# Mutational analysis of a nanobody designed against a Treponema pedis PqqD family protein

The target is a PqqD family protein from Treponema pedis, and the sequence used here may represent a single domain of it. The binding site is made up mostly of β-strand residues, with contributions from adjoining loops and helices.

Target sequence: MNLKEYVLFRFEEKLNETCLIFDLKNYKCYTVGKDEYIILKGIQDNQPMKYLASMLKHSYENYTQSEIEHKIKTFIDELVNLDLIEV

The binder is a nanobody (VHH) of 122 residues.

Starting sequence: QVQLVESGGGLVQAGASLRLSCAASGSLSISDAAMLGWYRQAPGKQRELVAAILIGLGRTNYADSVKGRFTISRDRAKNMVYLQMNSLKPEDTAVYYCNFIRAGRLSSEESWGQGTQVTVSS

Modelled complex:
């Protein structure tokens, strides 16, 4: 899976750890949090789902690996619905 | 409620210049926008992007048909967005709309003005 070529994102540590996502095809902009930024960066770096879930464990301490992977898949489905990613 | 008001349109001859202004008021500040833009819509056509300031990226984008002729700018103190239009052509005839984009959690909130007519005669 790959982010669409018209999608850019930028993490703003100084802005309460907010990530901005830009859609340069439709001229839309979105915010997501630090966990979603980690997922986006991992997708850009071609990291496997298992690695992404391990990176999020401290945010989801009471969740299993499988539950965290499901949250990641749910976020990816949201990106598909917004036409921001190709799976 | 967000209010954007465009002004500065009119009837001009080909080759002339116009400067469009967009005043933002109410709860909307251009300092809070992720993107600022101008769009236009000619009769029977789809609304198209003319120019945009991508604030988070530090970039300005233009439609190919207006590159080198049009310039988007902003004045944060006056809460204004501008479109300087030079070397106008009959093909530039359209209603011009100011647009603000505020970014939310997986949502993109758009604010639009009511538009200003630009008519360029040959």
């Amino acid at each position: 899976m790959n982010l669409k070529e018209y999608v850019l994102f930028r993490f703003e540590e100084k802005l309460n750890e907010t990530c901005l996502i830009f859609d340069l095809k439709n001229y839309k902009c979105y915010t997501v949090g630090k966990d979603e930024y980690i997922i986006l960066k991992g997708i850009q770096d071609n990291q496997p789902m298992k690695y992404l879930a391990s990176m999020l464990k401290h945010s989801y301490e009471n969740y299993t690996q499988s539950e965290i992977e499901h949250k990641i898949k749910t976020f990816i489905d949201e990106l598909v619905n917004l036409d921001l990613i190709e799976v | 409620q967000v209010q954007l008001v465009e002004s500065g349109g009119g009837l001009v001859q080909a080759g002339a210049s116009l400067r469009l202004s967009c005043a933002a008021s109410g709860s909307l500040s251009i300092s809070d926008a992720a993107m600022l833009g101008w769009y236009r819509q000619a009769p029977g056509k789809q609304r198209e992007l003319v120019a945009a300031i991508l604030i988070g990226l530090g970039r300005t984008n233009y439609a190919d048909s207006v590159k080198g002729r049009f310039t988007i700018s902003r004045d944060r103190a006056k809460n204004m967005v501008y479109l300087q239009m030079n070397s106008l052509k009959p093909e530039d005839t359209a209603v011009y709309y100011c647009n603000f984009i505020r970014a939310g959690r997986l949502s993109s909130e758009e604010s639009w003005g009511q538009g200003t007519q630009v008519t360029v005669s040959s």

All structures and changes in binding described here are computed predictions, and none has been measured. Each design is made from, and compared with, the best sequence so far, called the parent.

## Design 1: G56S

Consider G56S, in CDR2. Relative to the parent, predicted affinity is essentially unchanged. The backbone of binder Gly56 hydrogen-bonds to target Arg10, whereas serine only brushes target Arg10, Glu12, Leu20 and Phe22. Either the hydrogen bond contributes little or these light contacts make up for it. Glycine is kept.

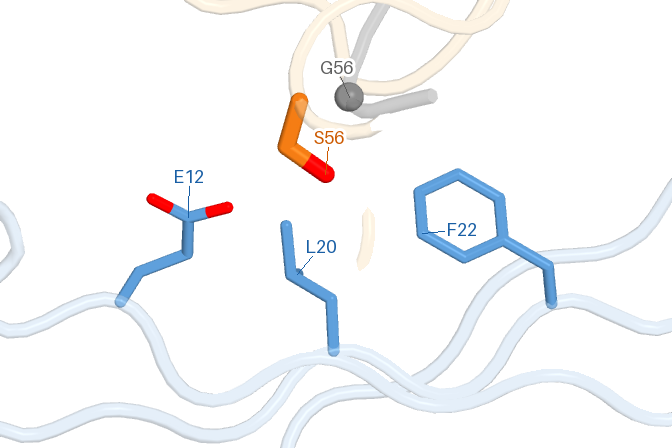
G56S is shown with target Glu12, Leu20 and Phe22, with the old side chain in gray, the new one in orange and target residues in blue, as in all close-ups. Throughout, dashed lines are the polar contacts of just the one model drawn; the text follows the consensus of the predictions, so the two can differ.

## Design 2: N61H

The predicted binding outcome for N61H, in CDR2, is a loss against the parent. Binder Asn61 hydrogen-bonds to target Tyr27, but histidine finds no stable contact. Binder Ala52 and Leu54 also lose their packing against that tyrosine, and binder Met35 leaves target Lys28. The bulkier imidazole ring may unsettle the whole cluster around the tyrosine. Asparagine is kept.

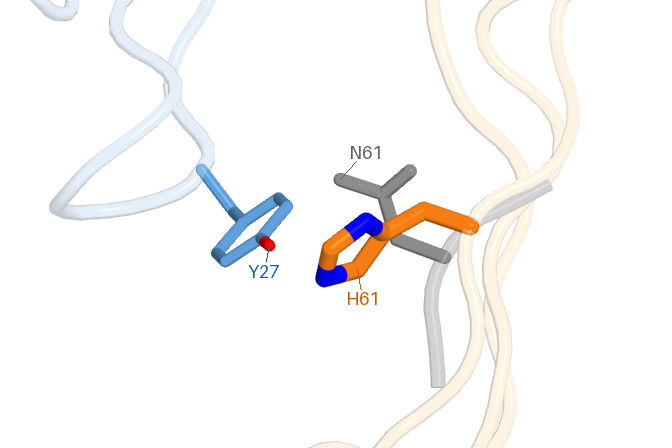
N61H is shown with target Tyr27.

## Design 3: M35I

Predicted affinity with M35I, in CDR1, is improved. Binder Met35 lies against target Phe22, Tyr27 and Lys28, and isoleucine keeps these contacts while adding target Cys29. Both side chains are hydrophobic, but the β-branched isoleucine is less flexible and may fit this patch more snugly. This design becomes the parent.

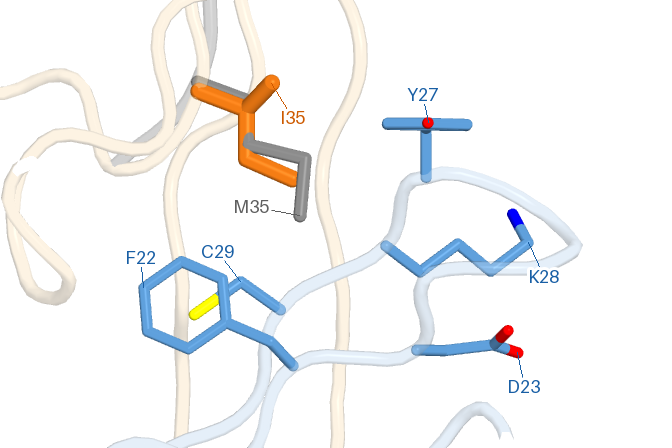
M35I is shown with target Phe22, Asp23, Tyr27, Lys28 and Cys29.

## Design 4: L54I and G104R

Consider L54I in CDR2 together with G104R in CDR3. Relative to the parent, computed affinity is raised. Binder Leu54 contacts target Phe22, Leu24 and Tyr27 in the parent, and isoleucine here retains Phe22 and Leu24. Binder Arg104 makes the same backbone hydrogen bonds to target Thr31 as glycine does. Elsewhere, binder Leu57 gains target Leu24, while binder Ile35 loses target Phe22 and Cys29.

The hydrophobic patch appears to repack, and replacing glycine may stiffen CDR3, but the gain cannot be assigned to either mutation alone. Both are carried forward in the new parent.

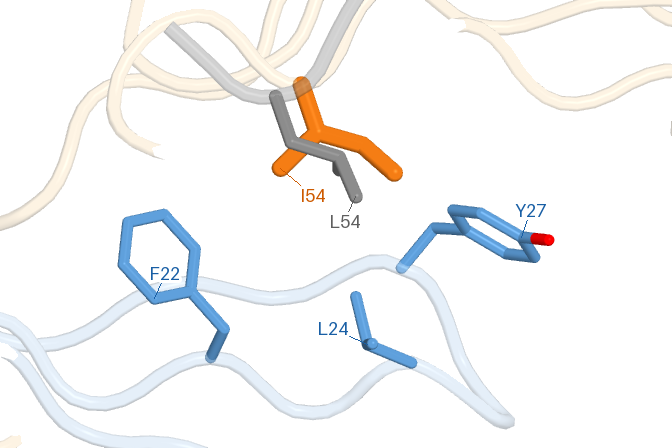
L54I is shown with target Phe22, Leu24 and Tyr27.

## Design 5: I35M and A103P

For I35M in CDR1 combined with A103P in CDR3, the modelled binding outcome is a loss. Methionine at binder position 35 keeps target Tyr27 and Lys28 and regains Phe22. Binder Ala103 rests on target Cys29 and Tyr30, to which proline adds Leu20 and Thr31. The parent's contact between binder Ile101 and target Lys28 disappears.

Undoing the favorable mutation of design 3 may account for some of the loss, and proline could constrain the CDR3 backbone, but the effects are not separated. Neither mutation is kept.

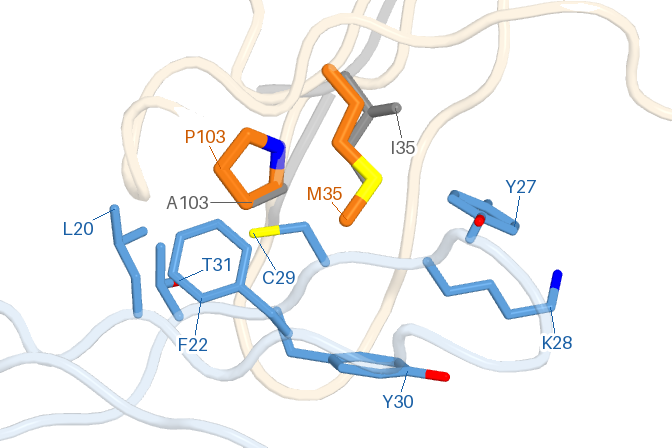
I35M and A103P are shown with target Leu20, Phe22, Tyr27, Lys28, Cys29, Tyr30 and Thr31.

## Design 6: A52R and S107G

With A52R in CDR2 and S107G in CDR3, predicted affinity is severely compromised. In the parent, binder Ala52 sits against target Tyr27, and binder Ser107 grazes target Cys29 and Tyr30. The mutant cannot be placed reliably on the target, so its contacts are unknown. A long, charged arginine may not fit where alanine does, and glycine may loosen CDR3, but either explanation is conjecture. Both mutations are discarded.

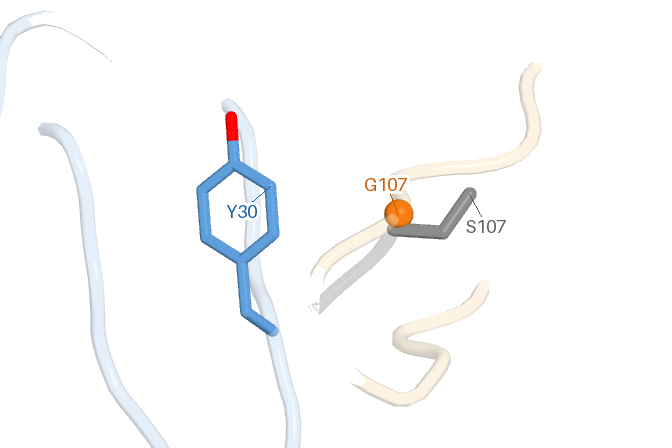
S107G is shown with target Tyr30.

## Design 7: L106T

Consider L106T, in CDR3. Predicted affinity falls far below that of the parent. Binder Leu106 forms a backbone-to-backbone hydrogen bond with target Thr31 and packs against target Val32 and Glu78. Threonine gives these up and only skims target Tyr30, Glu78 and Leu82. Binder Arg104 also loses a backbone hydrogen bond to target Thr31, and binder Ile101 leaves target Lys28.

A new salt bridge from binder Arg105 to target Glu78 does not compensate. The shorter, more polar threonine probably fails to anchor the loop between the target's strand and helix. Leucine is kept.

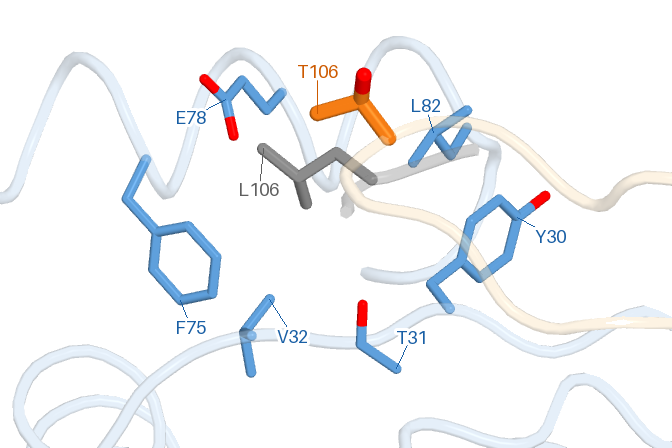
L106T is shown with target Tyr30, Thr31, Val32, Phe75, Glu78 and Leu82.

## Design 8: S108D

The computed binding outcome for S108D, in CDR3, is a large loss. Binder Ser108 nestles against target Lys28 and Tyr30 and hydrogen-bonds to the backbone of target Cys29. Aspartate holds no persistent contact, even with the lysine. It is larger, charged and unable to donate a hydrogen bond as a hydroxyl does, which probably makes it a poor fit so close to the target backbone. Serine is kept.

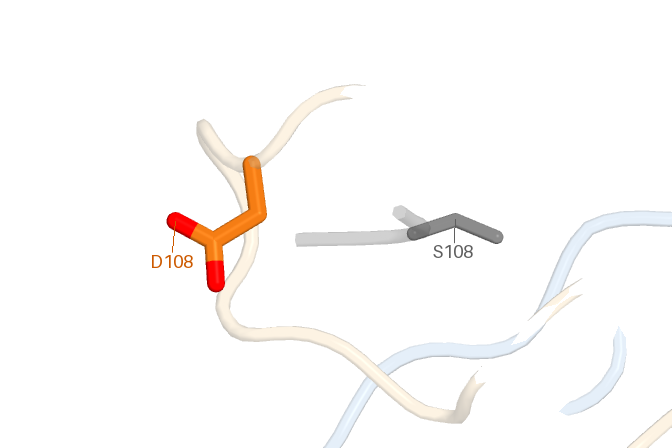
S108D is shown with the parent binder overlaid on the new pose, and no target residue is near enough to be drawn.

## Design 9: N61T

Predicted affinity with N61T, in CDR2, is essentially unaltered. In this parent, binder Asn61 both hydrogen-bonds to and packs against target Tyr27, and threonine retains only the packing. Taken with design 2, this suggests that a compact side chain in contact with the tyrosine matters more than the hydrogen bond itself. The parent is unchanged.

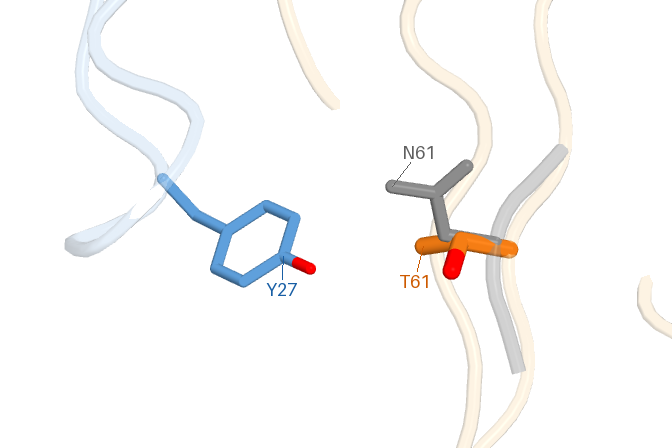
N61T is shown with target Tyr27.

## Design 10: R104L

Consider R104L, in CDR3. Relative to the parent, modelled affinity is neither clearly raised nor lowered. Arginine and leucine at this binder position make the same hydrogen bonds to target Thr31, all through their own backbone. The positive charge therefore seems dispensable and is unlikely to explain the gain in design 4. Arginine stays.

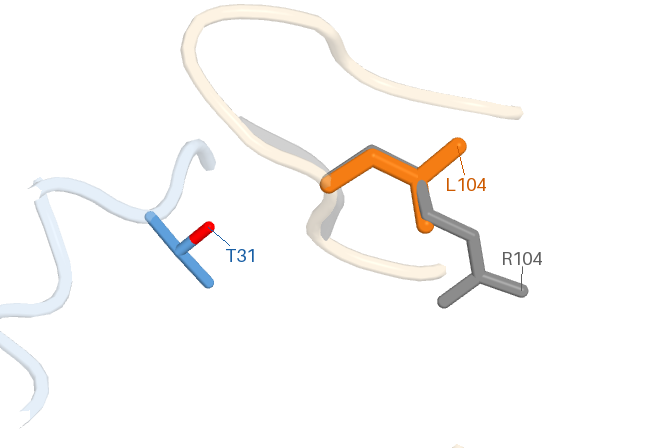
R104L is shown with target Thr31.

## Design 11: I101W

Against the parent, the predicted binding outcome for I101W, in CDR3, is a heavy loss. Binder Ile101 leans on target Lys28. Tryptophan keeps that contact, packs against target Tyr27 and hydrogen-bonds to its backbone. Binder Ile35 gains target Cys29, but binder Leu57 loses target Leu24 and binder Ser108 loses target Lys28. The large indole may displace its neighbors, although the contacts alone do not explain the size of the loss. Isoleucine is kept.

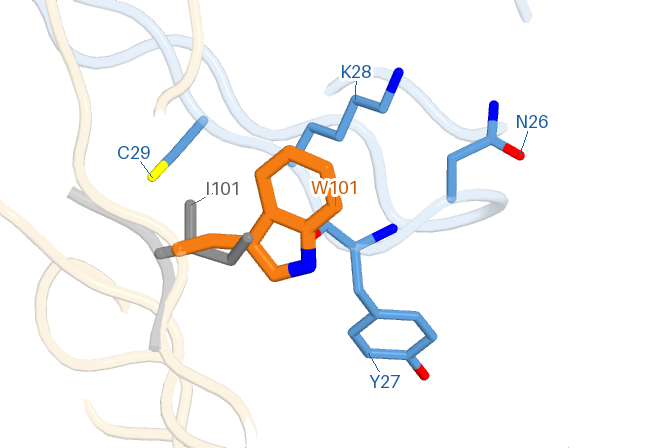
I101W is shown with target Asn26, Tyr27, Lys28 and Cys29.

## Design 12: S107T

Expected affinity with S107T, in CDR3, is about the same as the parent's. Serine and threonine at this binder position both make only glancing contact with target Cys29 and Tyr30. The added methyl group apparently neither fills a useful space nor causes a clash. Serine stays.

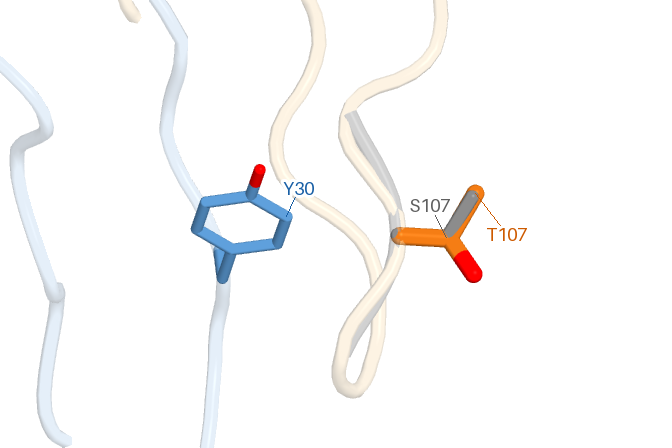
S107T is shown with target Tyr30.

## Design 13: I35F

Consider I35F, in CDR1. Relative to the parent, predicted affinity is lowered. Binder Ile35 contacts target Tyr27 and Lys28, and phenylalanine extends this to target Phe22, Leu24 and Cys29, so wider contact is no guarantee of a better result. Since methionine also fares worse than isoleucine, the position seems to prefer a compact, branched shape. The mutation is dropped.

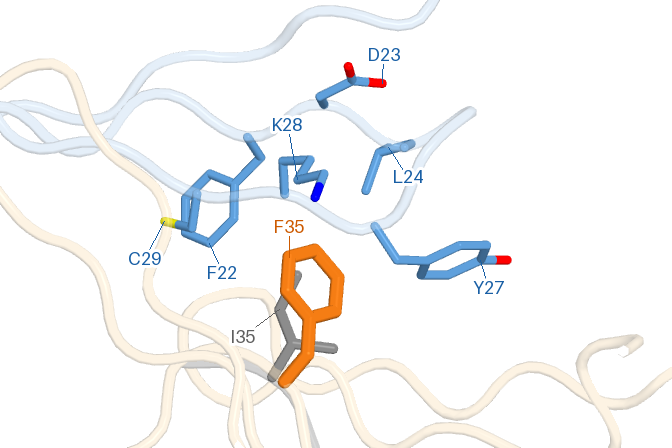
I35F is shown with target Phe22, Asp23, Leu24, Tyr27, Lys28 and Cys29.

## Design 14: L106F

The modelled binding outcome for L106F, in CDR3, is a loss. Phenylalanine keeps the contact of binder Leu106 with target Glu78 and reaches the target's helical Phe75 and Leu82, but gives up target Val32 and the backbone pairing with target Thr31. As in design 7, binder Arg104 loses a hydrogen bond to target Thr31 and binder Ile101 leaves target Lys28. The ring may be too bulky to sit as leucine does. Leucine is kept.

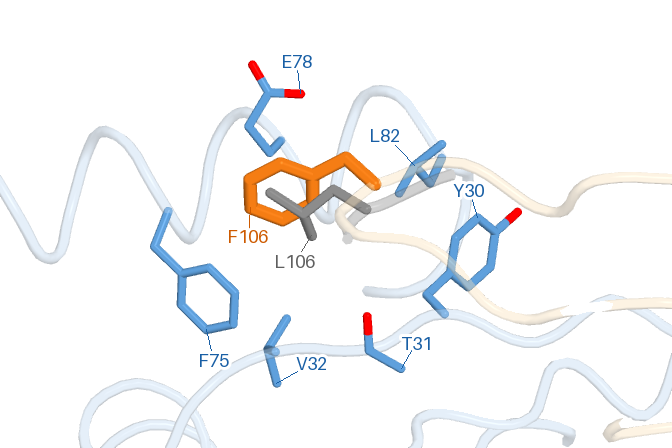
L106F is shown with target Tyr30, Thr31, Val32, Phe75, Glu78 and Leu82.

## Design 15: R105Y

Computed affinity with R105Y, in CDR3, is improved. Binder Arg105 makes a backbone hydrogen bond to target Thr31 and a salt bridge with target Glu36. Tyrosine preserves the backbone bond, replaces the salt bridge with a hydrogen bond to the same glutamate, and packs against target Val32. Covering nonpolar surface while still engaging the carboxylate plausibly outweighs the lost charge pair. This design becomes the parent.

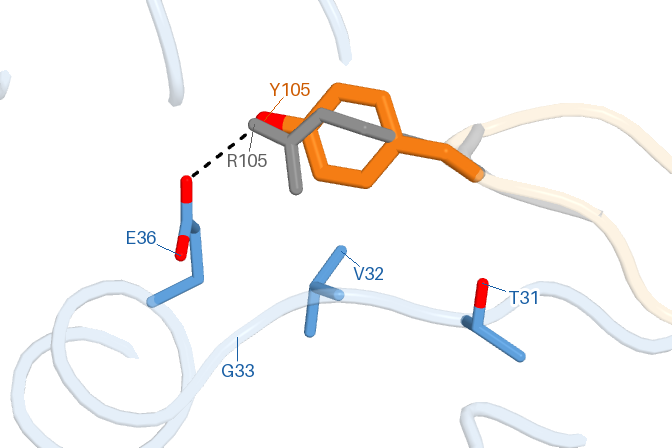
R105Y is shown with target Thr31, Val32, Gly33 and Glu36.

## Design 16: L106F in the Tyr105 parent

Consider L106F again, now beside binder Tyr105. Relative to the new parent, predicted affinity is sharply lowered. This time phenylalanine retains leucine's backbone bond to target Thr31 and its packing against target Val32 and Glu78, and adds target Phe75. However, binder Tyr105 loses its hydrogen bond to target Glu36.

Loss of backbone pairing thus cannot be the general reason that phenylalanine fares poorly. In both parents a neighboring residue loses a hydrogen bond, which suggests that the loop must adjust to accommodate the ring. The mutation is discarded.

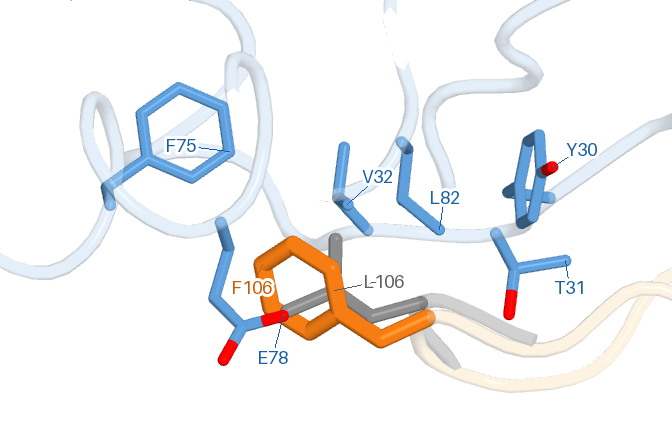
L106F is shown with target Tyr30, Thr31, Val32, Phe75, Glu78 and Leu82.

## Design 17: Y105V

For Y105V, in CDR3, the predicted binding outcome is a large loss. Valine retains the backbone hydrogen bond to target Thr31 but lacks tyrosine's contacts with target Val32 and Glu36. Binder Leu57 gains target Leu8, which does not offset this. Hydrophobicity alone appears insufficient here, since both tyrosine and arginine offer a reach and a polar tip that valine lacks. Tyrosine is kept.

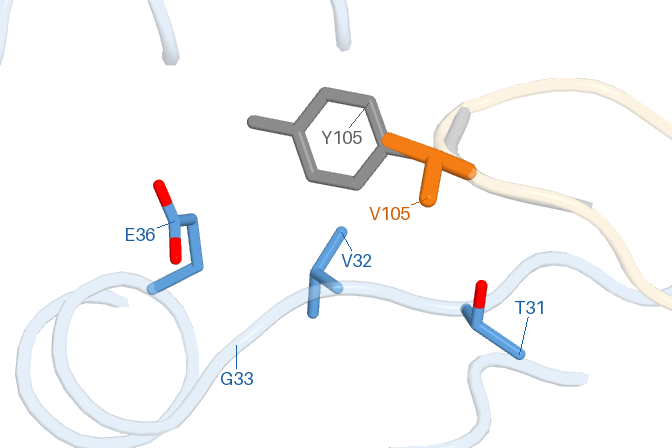
Y105V is shown with target Thr31, Val32, Gly33 and Glu36.

## Design 18: R102M

Predicted affinity with R102M, in CDR3, is effectively unaltered. Binder Arg102 has only marginal contact with target Cys29, and the same holds for methionine. Neither side chain seems to contribute much to the interface, and the parent is retained.

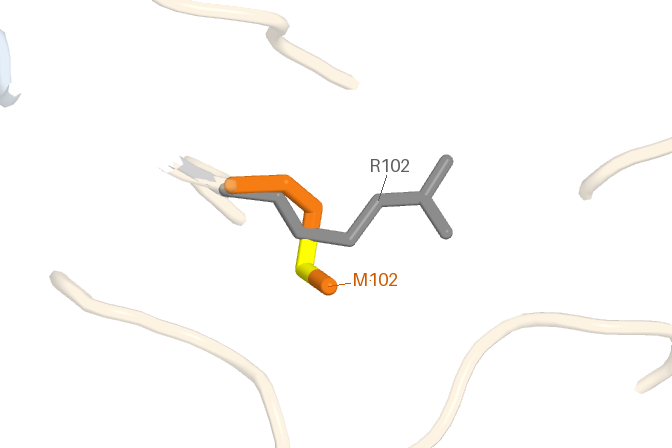
R102M is shown alone, as no target residue is near enough to be drawn.

## The final design: M35I, L54I, G104R and R105Y

The best sequence overall is that of design 15. It is predicted to bind far better than the starting nanobody, and its interface is modelled with confidence.

Final sequence: QVQLVESGGGLVQAGASLRLSCAASGSLSISDAAILGWYRQAPGKQRELVAAIIIGLGRTNYADSVKGRFTISRDRAKNMVYLQMNSLKPEDTAVYYCNFIRARYLSSEESWGQGTQVTVSS

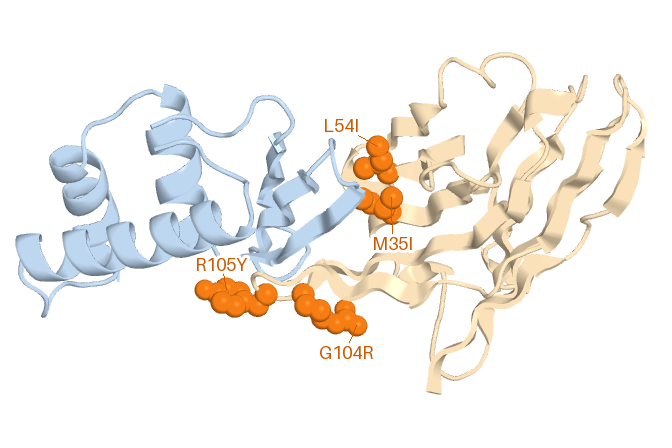
The whole final complex is shown with the target in pale blue, the binder in pale orange and the side chains that differ from the start as orange spheres.

## What the predictions favor in a binder for this target

The predictions favor compact side chains around target Phe22, Leu24, Tyr27 and Lys28. Binder Ile35, Ala52, Ile54, Leu57 and Ile101, with framework Leu49, provide aliphatic packing across this patch. Isoleucine is preferred to methionine or phenylalanine at binder position 35, and strongly preferred to tryptophan at 101. Binder position 61 accepts asparagine or threonine, while histidine is disfavored.

They also favor a CDR3 that runs closely along target Cys29 to Val32, with the backbone of binder residues 104 to 106 hydrogen-bonded to target Thr31. Of the residues tried, tyrosine suits binder position 105 best, offering a ring for target Val32 and a hydroxyl for target Glu36. Binder position 106 favors the medium-sized aliphatic leucine, and 108 the small hydroxyl side chain of serine. Binder positions 56, 102, 104 and 107 each tolerate the single substitution tested, consistent with their light or backbone-mediated contacts.

The changes to avoid, by these predictions, are aromatic bulk at binder positions 35, 101 and 106, short side chains at 105 and 106, and aspartate at 108. The pairs A52R with S107G and I35M with A103P are also disfavored. Additional contacts do not by themselves raise predicted affinity, and a side chain's fit among its neighbors appears to count for more.